# Reshaping a Nanobody's Contacts with a RusA Family Nuclease

The target is a RusA family crossover junction endodeoxyribonuclease from Acidaminococcus, an enzyme of a family that cuts branched DNA junctions. The sequence shown may be one domain of it.

Target sequence: MIEFCVFGKPSGKARPRFRLSGHAYNEKKTKTYEQQVGVEFIQAGGKLMPKGIPVGVEVTAYFQVPKSYTKRRKALCRENLELPLKTPDGDNILKIVCDALNGLAWKDDTQVAEMTVRKRYSKAEAFVRVRIWEVKP

The binder is a nanobody, a single antibody domain that reaches its target mostly through three loops, CDR1, CDR2 and CDR3. Its residues are numbered straight along the chain.

Starting nanobody: QVQLQESGGGLVQAGGSLRLSCAASGTTSLIQLIGWYRQAPGKERELVAGISRSGGTYYADSVKSRFTISRDNAKNTVYLQMNSLKPEDTAVYYCAAVLRGSGDDRYWGQGTQVTVSS

This is the structural model for those sequences.
């Protein structure tokens, strides 16, 4: 099992806008984040799971509590009594992380047999935690 | 278990520099993120700078270009170089670590006082 963290605001793989310039800009941001995920995986001692090995992946995205919230609301967020109901969507968060790890943590997306994504508020800074394991029948 | 010890705080005149150190001991191989935080009187504790396991860095806008976070893996120590200090940088500075398997929990140091006089 490998576990690593990625600093920063949770990112998701959003669909392109209709404007061409916006489309290219979104692709560069996505690529940069995917590279960050890959580097953190490697530095944590991550290794490729060979073809035929079923893989589980868990992603927990910790969102920054907005500074504009009241003290009471911030406390609810930090205790996870209020959960983040904001973009990026959970499936988009999972997608960008899995796309970043494709060819790096596993050979093929079809190897990913179990997936979990959670959206939470952080007690301090925003970050994303990723866990990867071999699923044993 | 991880223990964090800050050092390097003190009194400095505006425009001066200080280097803070955060020495980690215990199960330091589990550390995934280390951040420097500060808390001024009457204010909430805020993240100032952070460094990941891979060496990726973060800086708050208020300290960008003036502060530099770095680490020495051989010494299990993270540094915060603070240049061009201003009176508004006066605070207790804390380091904190996020560990593998700890979710969003942080292990905090005791803090070190930084006072910038005008």
């Amino acid at each position: 099992m490998i576990e690593f963290c990625v600093f920063g605001k949770p990112s998701g793989k959003a669909r392109p806008r209709f404007r061409l310039s916006g489309h290219a800009y979104n692709e560069k941001k996505t690529k940069t984040y995917e590279q960050q995920v890959g580097v953190e995986f490697i530095q944590a001692g991550g290794k490729l799971m060979p073809k035929g090995i079923p893989v589980g992946v868990e992603v927990t995205a910790y969102f920054q509590v907005p500074k504009s919230y009241t003290k009471r609301r911030k406390a609810l967020c930090r205790e996870n009594l209020e959960l983040p109901l904001k973009t990026p969507d959970g499936d988009n968060i999972l997608k960008i992380v899995c796309d970043a790890l494709n060819g790096l943590a596993w050979k093929d997306d079809t190897q990913v047999a179990e997936m979990t994504v959670r959206k939470r508020y952080s007690k301090a800074e925003a970050f994303v935690r990723v866990r990867i394991w071999e699923v044993k029948p | 278990q991880v223990q964090l010890q800050e050092s390097g705080g003190g009194l400095v005149q505006a425009g001066g520099s200080l280097r803070l150190s955060c020495a980690a001991s215990g199960t330091t191989s589990l550390i995934q993120l280390i951040g420097w935080y500060r808390q001024a009187p009457g204010k909430e504790r805020e993240l100032v700078a952070g460094i990941s396991r891979s060496g990726g860095t973060y800086y708050a806008d208020s300290v960008k270009s003036r502060f530099t976070i770095s680490r020495d893996n051989a010494k299990n120590t993270v540094y915060l170089q603070m240049n061009s200090l201003k009176p508004e940088d006066t605070a207790v500075y804390y380091c904190a670590a996020v560990l593998r398997g700890s979710g969003d929990d942080r292990y905090w140091g005791q803090g070190t006082q930084v006072t910038v006089s005008s």

The site on the target mixes three kinds of surface. Strand residues C5 and F7, with F127, form a nonpolar patch. Acidic E40 lies on a helix and acidic E125 in a loop. Basic K74, R78, K123 and R129 supply positive charge. The starting nanobody meets the patch with L33, hydrogen-bonds to E40 through S54, and forms salt bridges from E44 to K74 and R78, D105 to K123, and R106 to E125.

Every structure and every outcome here is computed; nothing has been measured. Each trial changes the working design, the best so far, and is compared with it.

## Trial 1: G56P

Is predicted binding gained or reduced with G56P, in CDR2?

Reduced, so the working design stays as it is. G56 only grazes the target's F7, and P56 does little more against Q36 and E40. Elsewhere, Q32 no longer packs on E3, and the backbone of S54 loses its hydrogen bond to E40. Proline's rigidity may disturb the loop, though that is an inference.

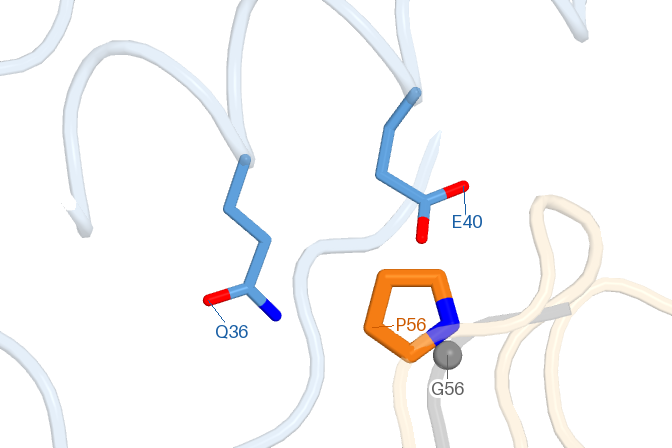
Close-up of G56P, with the old side chain in gray, the new one in orange, and target residues Q36 and E40 in blue. The close-ups each come from a single predicted structure, whose polar contacts are dashed; only those that persist from model to model count as bonds in the text.

## Trial 2: V98I and D104N

Do V98I and D104N, both in CDR3, together raise, lower or preserve predicted binding to the target?

They raise it, and both substitutions are carried forward. I98 packs on the target's F127, just as V98 does. N104 gives up D104's contact with F127 but keeps Y62, S122 and K123, and its side chain now hydrogen-bonds to the backbone of Y121 as well as K123. That extra bond may help, but the trial cannot divide the credit.

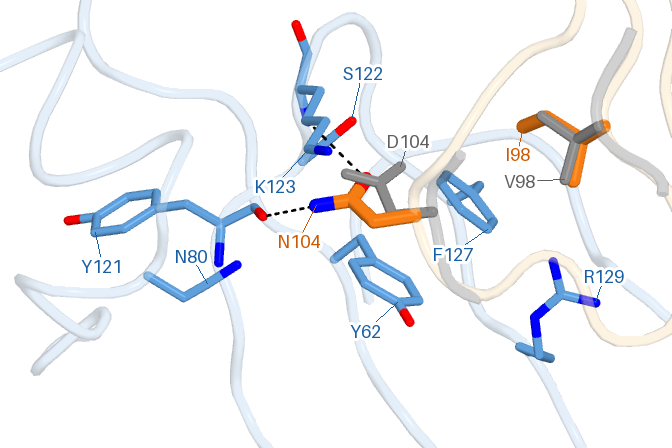
Close-up of V98I and D104N, with target residues Y62, N80, Y121, S122, K123, F127 and R129.

## Trial 3: Y58H

Claim: the Y58H variant, changed in CDR2, is a better predicted binder than the working design. Agree or disagree?

Agree; it is expected to bind better, and H58 joins the working design. Y58 has no steady contact with the target, whereas H58 packs on F7. The likely reason is this new contact between two aromatic side chains.

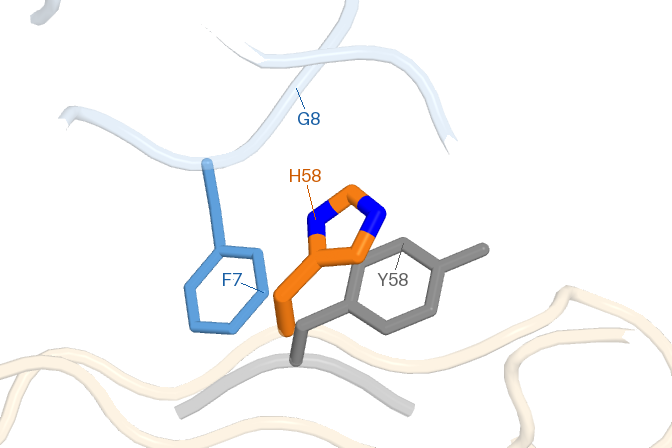
Close-up of Y58H, with target residues F7 and G8.

## Trial 4: S54M

Compare the S54M variant, changed in CDR2, with the working design: which is predicted to bind the target more tightly?

The working design does, by a wide margin, and it stands. S54 packs on V39 and Q43 and hydrogen-bonds to E40 through both backbone and side chain. M54 keeps only Q43. Methionine's nonpolar side chain is a poor partner for an acid, which probably contributes. Contacts also vanish elsewhere: S52 with F7, R53 with the backbone of Q43, and S102 with R129.

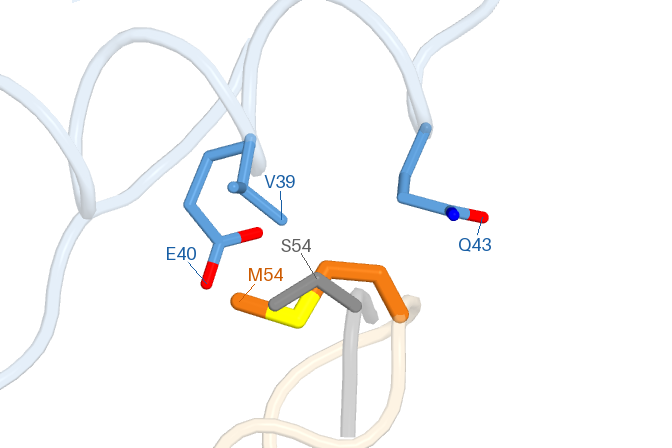
Close-up of S54M, with target residues V39, E40 and Q43.

## Trial 5: L33V and G103L

Sorry to trouble you, but is the pair L33V, in CDR1, and G103L, in CDR3, a favourable change for predicted binding?

No, it is strongly unfavourable, and neither substitution is kept. L33 packs on C5, F7 and F127; the shorter V33 reaches only F7. L103 gains packing on E3, C5, F127 and R129, but the backbone hydrogen bond from G103 to R129 is gone. Q32 also loses its packing on E3, F4 and C5. The larger residue at 103 may crowd Q32 out, though the two substitutions cannot be separated.

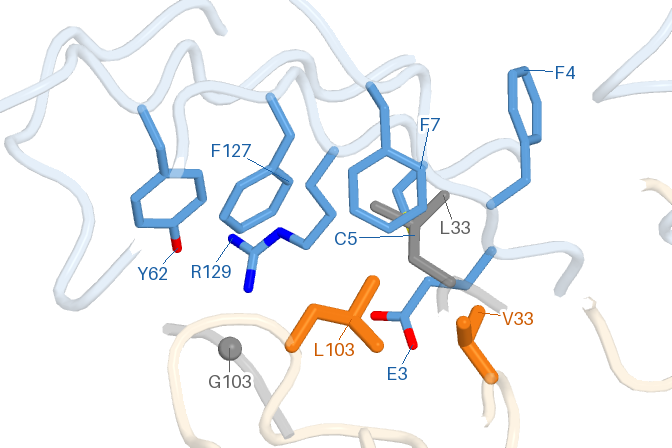
Close-up of L33V and G103L, with target residues E3, F4, C5, F7, Y62, F127 and R129.

## Trial 6: G103T

Is predicted binding gained or reduced with G103T, in CDR3?

Reduced; G103 remains. The backbone of G103 hydrogen-bonds to the target's R129, while T103 makes only faint contact with Y62, F127 and R129. R53 also loses its bond to the backbone of Q43. Here position 103 changes alone, and the lost bond to R129 is a plausible cause.

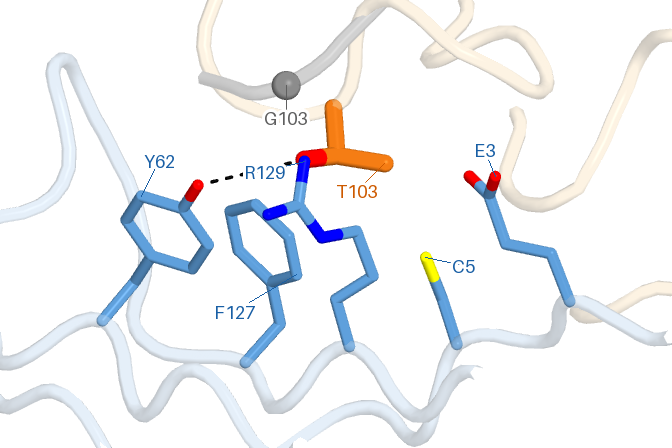
Close-up of G103T, with target residues E3, C5, Y62, F127 and R129.

## Trial 7: S52N and N104H

Does combining S52N, in CDR2, with N104H, in CDR3, raise, lower or preserve predicted binding?

It lowers it greatly, so S52 and N104 both stay. N52 still packs on F7 and adds E40, but its side chain now bonds to the backbone of F7 instead of to E40. H104 packs on Y62, K123 and F127 yet loses both hydrogen bonds to the backbone of Y121 and K123. Three bonds to R129, from Q32, L99 and S102, disappear too. Losing so many polar contacts probably matters, but the pair shares the blame.

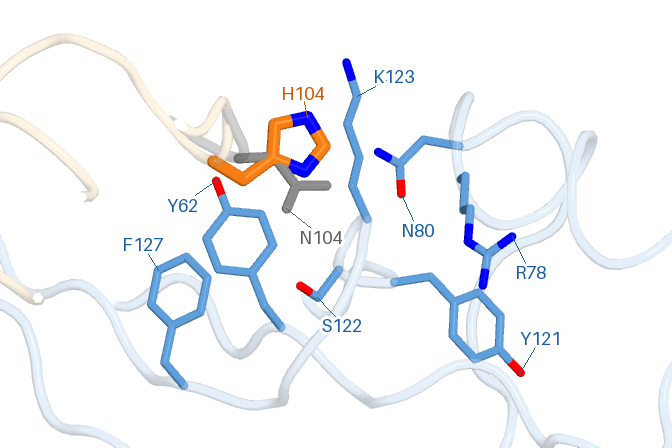
Close-up of N104H, with target residues Y62, R78, N80, Y121, S122, K123 and F127.

## Trial 8: G50Y

Claim: the G50Y variant, changed in CDR2, is a better predicted binder than the working design. Agree or disagree?

Disagree; it is predicted to bind worse, and G50 is retained. G50 merely brushes F7, while Y50 packs on it. That gain has costs nearby: S52 leaves F7, Q32 leaves E3, and Y37 swaps its hydrogen bond to E125 for packing on A124. The bulky ring may displace neighbours that were already well placed.

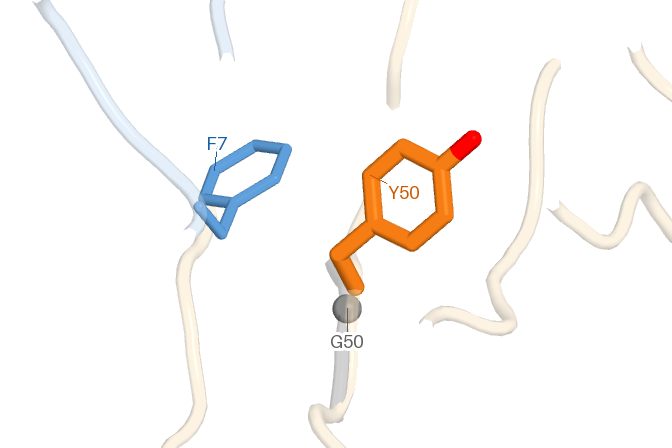
Close-up of G50Y, with target residue F7.

## Trial 9: Q32L and G56I

Compare the variant carrying Q32L, in CDR1, and G56I, in CDR2, with the working design: which is predicted to bind more tightly?

The variant does, and L32 and I56 both enter the working design. Q32 hydrogen-bonds to R129 and to the backbone of E3, and packs on E3, F4 and C5. L32 gives up the bonds but keeps all the packing. I56 packs on Q36, where G56 had no steady contact. Leucine's nonpolar side chain plausibly suits F4 and C5, but the pair arrives together, so the credit stays shared.

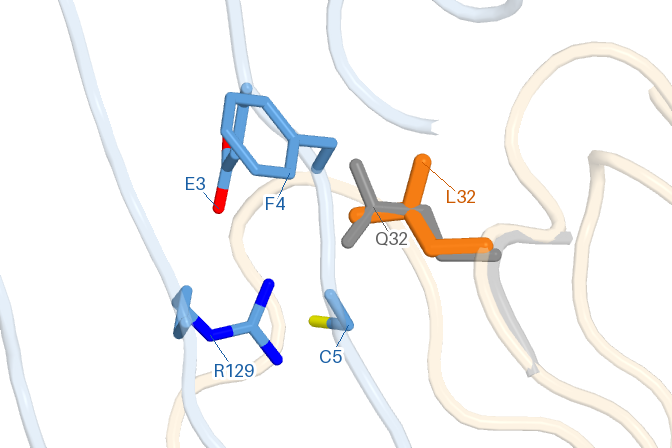
Close-up of Q32L, with target residues E3, F4, C5 and R129.

## Trial 10: R100T and G101L

Might I ask whether R100T with G101L, neighbours in CDR3, is a favourable change for predicted binding?

No, unfavourable, and both original residues stay. R100 packs on the target's E3; the shorter, uncharged T100 only skims E3 and R129. L101 keeps the backbone hydrogen bond to E3 that G101 makes, so its side chain adds no recorded contact. The weakened contact at 100 is the clearest loss, though G101L may also play a part.

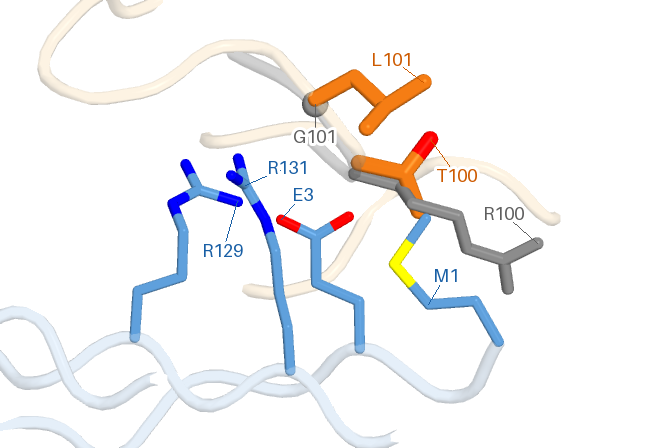
Close-up of R100T and G101L, with target residues M1, E3, R129 and R131.

## Trial 11: R100T and S102R

Is predicted binding gained or reduced when R100T is paired with S102R, also in CDR3?

Reduced; the working design is unchanged. T100 again makes only marginal contact with E3 and R129. S102 hydrogen-bonds to R129, but R102 scarcely meets it. Two arginines carry like charges, so repulsion is a reasonable inference at 102, though R100T changes at the same time.

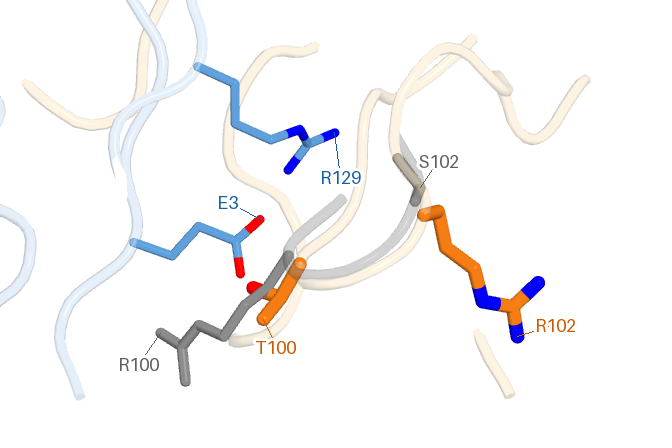
Close-up of R100T and S102R, with target residues E3 and R129.

## Trial 12: L32M and R106L

Do L32M, in CDR1, and R106L, in CDR3, together raise, lower or preserve predicted binding?

They lower it, and neither is adopted. M32 packs only on C5, without E3 and F4. R106 forms a salt bridge with E125 and hydrogen bonds to S122 and the backbone of E125; L106 replaces these with packing on K123 and A124. Leucine has no charge to offer E125, a likely part of the loss. N104 gains a bond to the backbone of R78, which does not rescue the pair.

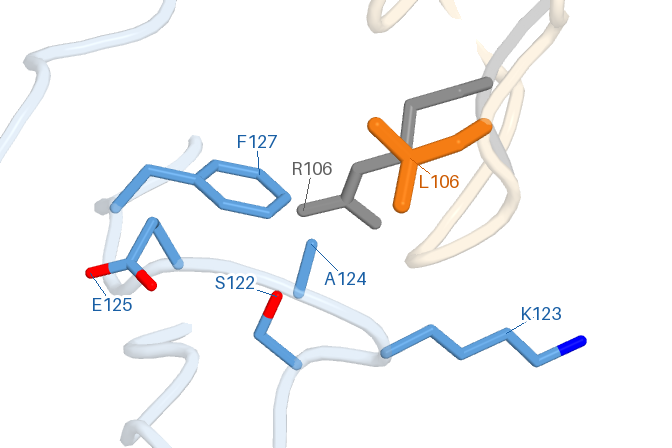
Close-up of R106L, with target residues S122, K123, A124, E125 and F127.

## Trial 13: G50D

Claim: the G50D variant, in CDR2, is a better predicted binder than the working design. Agree or disagree?

Disagree; it is predicted to bind far worse, and G50 stays. The model finds no placement of this variant that can be trusted, so D50 has no contacts to interpret. G50 lies lightly against F7, and a charged side chain is a poor match for that nonpolar ring, which may be part of the reason.

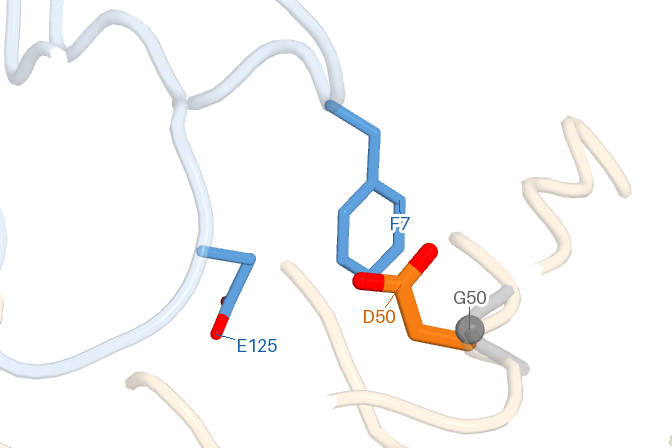
Close-up of G50D, the variant laid onto the earlier design's pose, with target residues F7 and E125.

## Trial 14: L32R and G103W

Compare the variant with L32R, in CDR1, and G103W, in CDR3, with the working design: which is predicted to bind the target more tightly?

The working design does, by a large margin, and keeps L32 and G103. R32 has no steady contact with the target. W103 spreads over E3, F4, C5, F127 and R129 and hydrogen-bonds to E3, but the backbone bond to R129 is lost, and L33 leaves C5 and F127. The large tryptophan seems to take over surface that L32 and L33 were using.

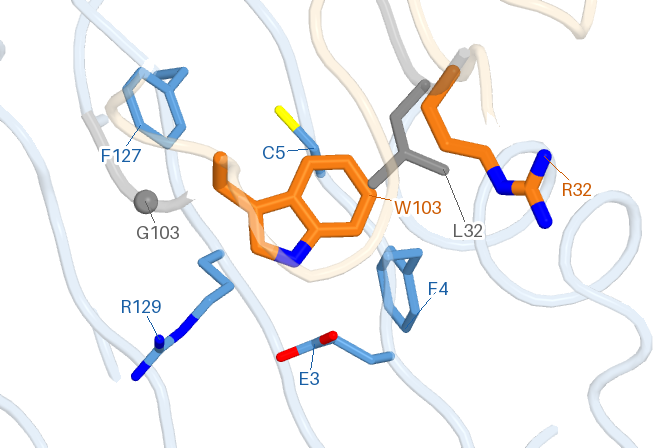
Close-up of L32R and G103W, the old binder laid onto the new pose, with target residues E3, F4, C5, F127 and R129.

## Trial 15: S54R and G101Y

Could you kindly say whether S54R, in CDR2, with G101Y, in CDR3, is favourable for predicted binding?

No, markedly unfavourable, so both are dropped. R54 packs on Q43 and bonds to it through its backbone, but loses V39 and both hydrogen bonds to E40. Arginine's positive charge might be expected to suit E40, yet no such contact appears; its size may be the obstacle. Y101 keeps the backbone bond to E3 and adds packing on M1.

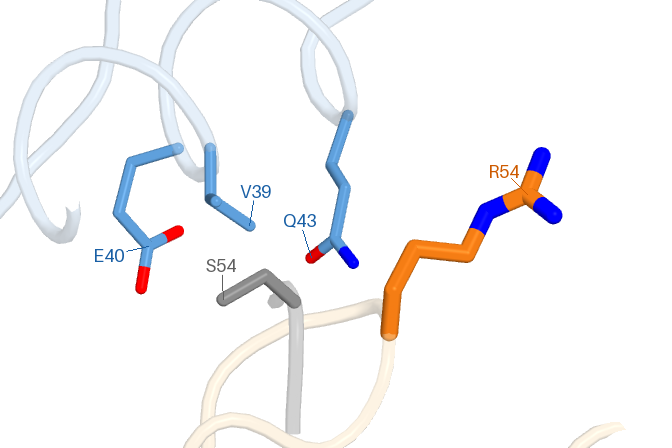
Close-up of S54R, with target residues V39, E40 and Q43.

## Trial 16: S52G and R53I

Is predicted binding gained or reduced with S52G and R53I, side by side in CDR2?

Reduced, and S52 and R53 remain. G52 has no side chain to hydrogen-bond to E40 as S52 does. I53 packs on Q43 and A44 and gains a backbone bond to E40, but gives up R53's side-chain bond to the backbone of Q43. H58 also leaves F7. Fresh packing from L30, S54 and I56 does not make up for the losses of polar contact, as far as the model shows.

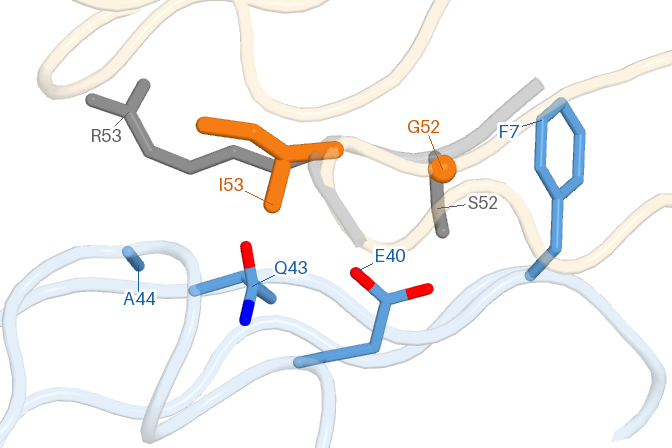
Close-up of S52G and R53I, with target residues F7, E40, Q43 and A44.

## Trial 17: S54K and H58F

Does S54K with H58F, both in CDR2, raise, lower or preserve predicted binding?

It lowers it severely, and the working design holds. K54 packs on Q43 but loses V39 and both bonds to E40, despite its favourable charge. F58 still packs on F7, as H58 does. L32 loses C5 and L33 loses F127. The missing E40 bonds are the likelier cause, but H58F is not cleared.

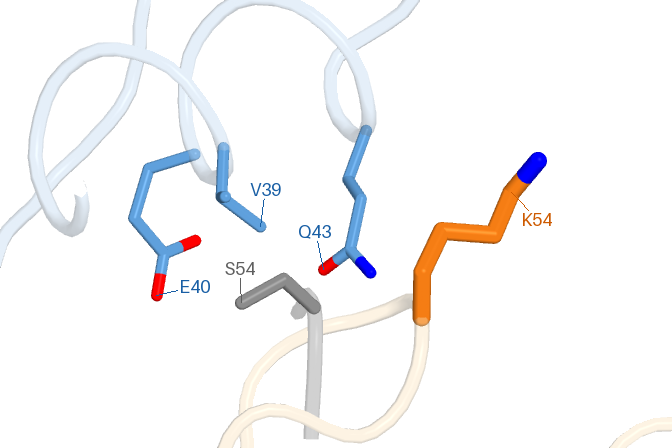
Close-up of S54K, with target residues V39, E40 and Q43.

## Trial 18: H58V and R106V

Claim: the variant with H58V, in CDR2, and R106V, in CDR3, is a better predicted binder than the working design. Agree or disagree?

Disagree; it is predicted to bind worse, and neither substitution is kept. V58 still packs on F7. V106 packs on K123 but loses the salt bridge with E125, the bond to that residue's backbone and the bond to S122. Replacing a charged side chain with a nonpolar one probably costs binding here, though H58V could contribute.

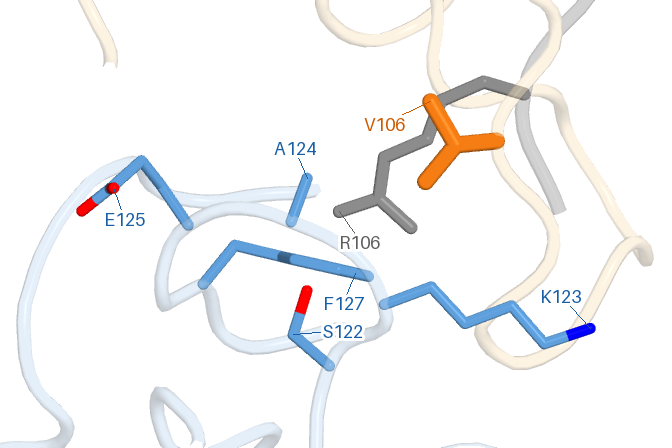
Close-up of R106V, with target residues S122, K123, A124, E125 and F127.

## The final design

The overall best is the working design reached with Q32L and G56I. It carries five substitutions relative to the start, Q32L, G56I, Y58H, V98I and D104N, and is predicted to bind far better than the starting nanobody.

Final nanobody: QVQLQESGGGLVQAGGSLRLSCAASGTTSLILLIGWYRQAPGKERELVAGISRSGITHYADSVKSRFTISRDNAKNTVYLQMNSLKPEDTAVYYCAAILRGSGNDRYWGQGTQVTVSS

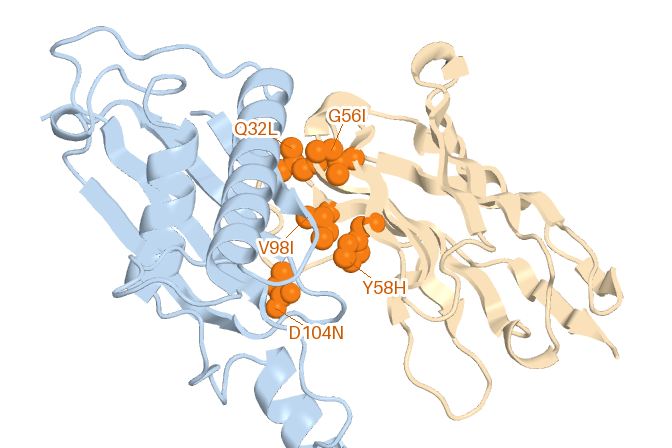
The whole final complex, with the target in pale blue, the binder in pale orange, and the side chains that differ from the start as orange spheres.

## What this target wants from a binder

Against the nonpolar patch, the predictions favor nonpolar or aromatic side chains of fitting size: L32 on F4 and C5, L33 on C5, F7 and F127, H58 on F7, and I98 on F127. Extra bulk is not automatically good, since G50Y gains F7 and still fares worse.

Opposite E40, they favor a small polar residue. S54 is replaced by methionine, arginine and lysine, and each variant fares far worse, although only methionine is tried alone. S52 also bonds to E40, and both of its replacements come in losing pairs.

Near E125, a positive charge looks valuable: R106 loses its salt bridge in both nonpolar replacements, each paired with another substitution. At 104, asparagine reaches the backbone of Y121 and K123; aspartate and histidine do less well, again in pairs.

Glycine is favored at 50 and 103. Threonine alone at 103 is worse, and leucine and tryptophan fail in company. Around E3 and R129, keeping R100 and S102 looks prudent, with the evidence again from pairs.

What to avoid, then, is trading a bond to E40, E125 or R129 for loose packing, or adding bulk or charge where a glycine sits close to the target. These are lessons about what the predictions favor, and only experiment can show whether any of these designs binds.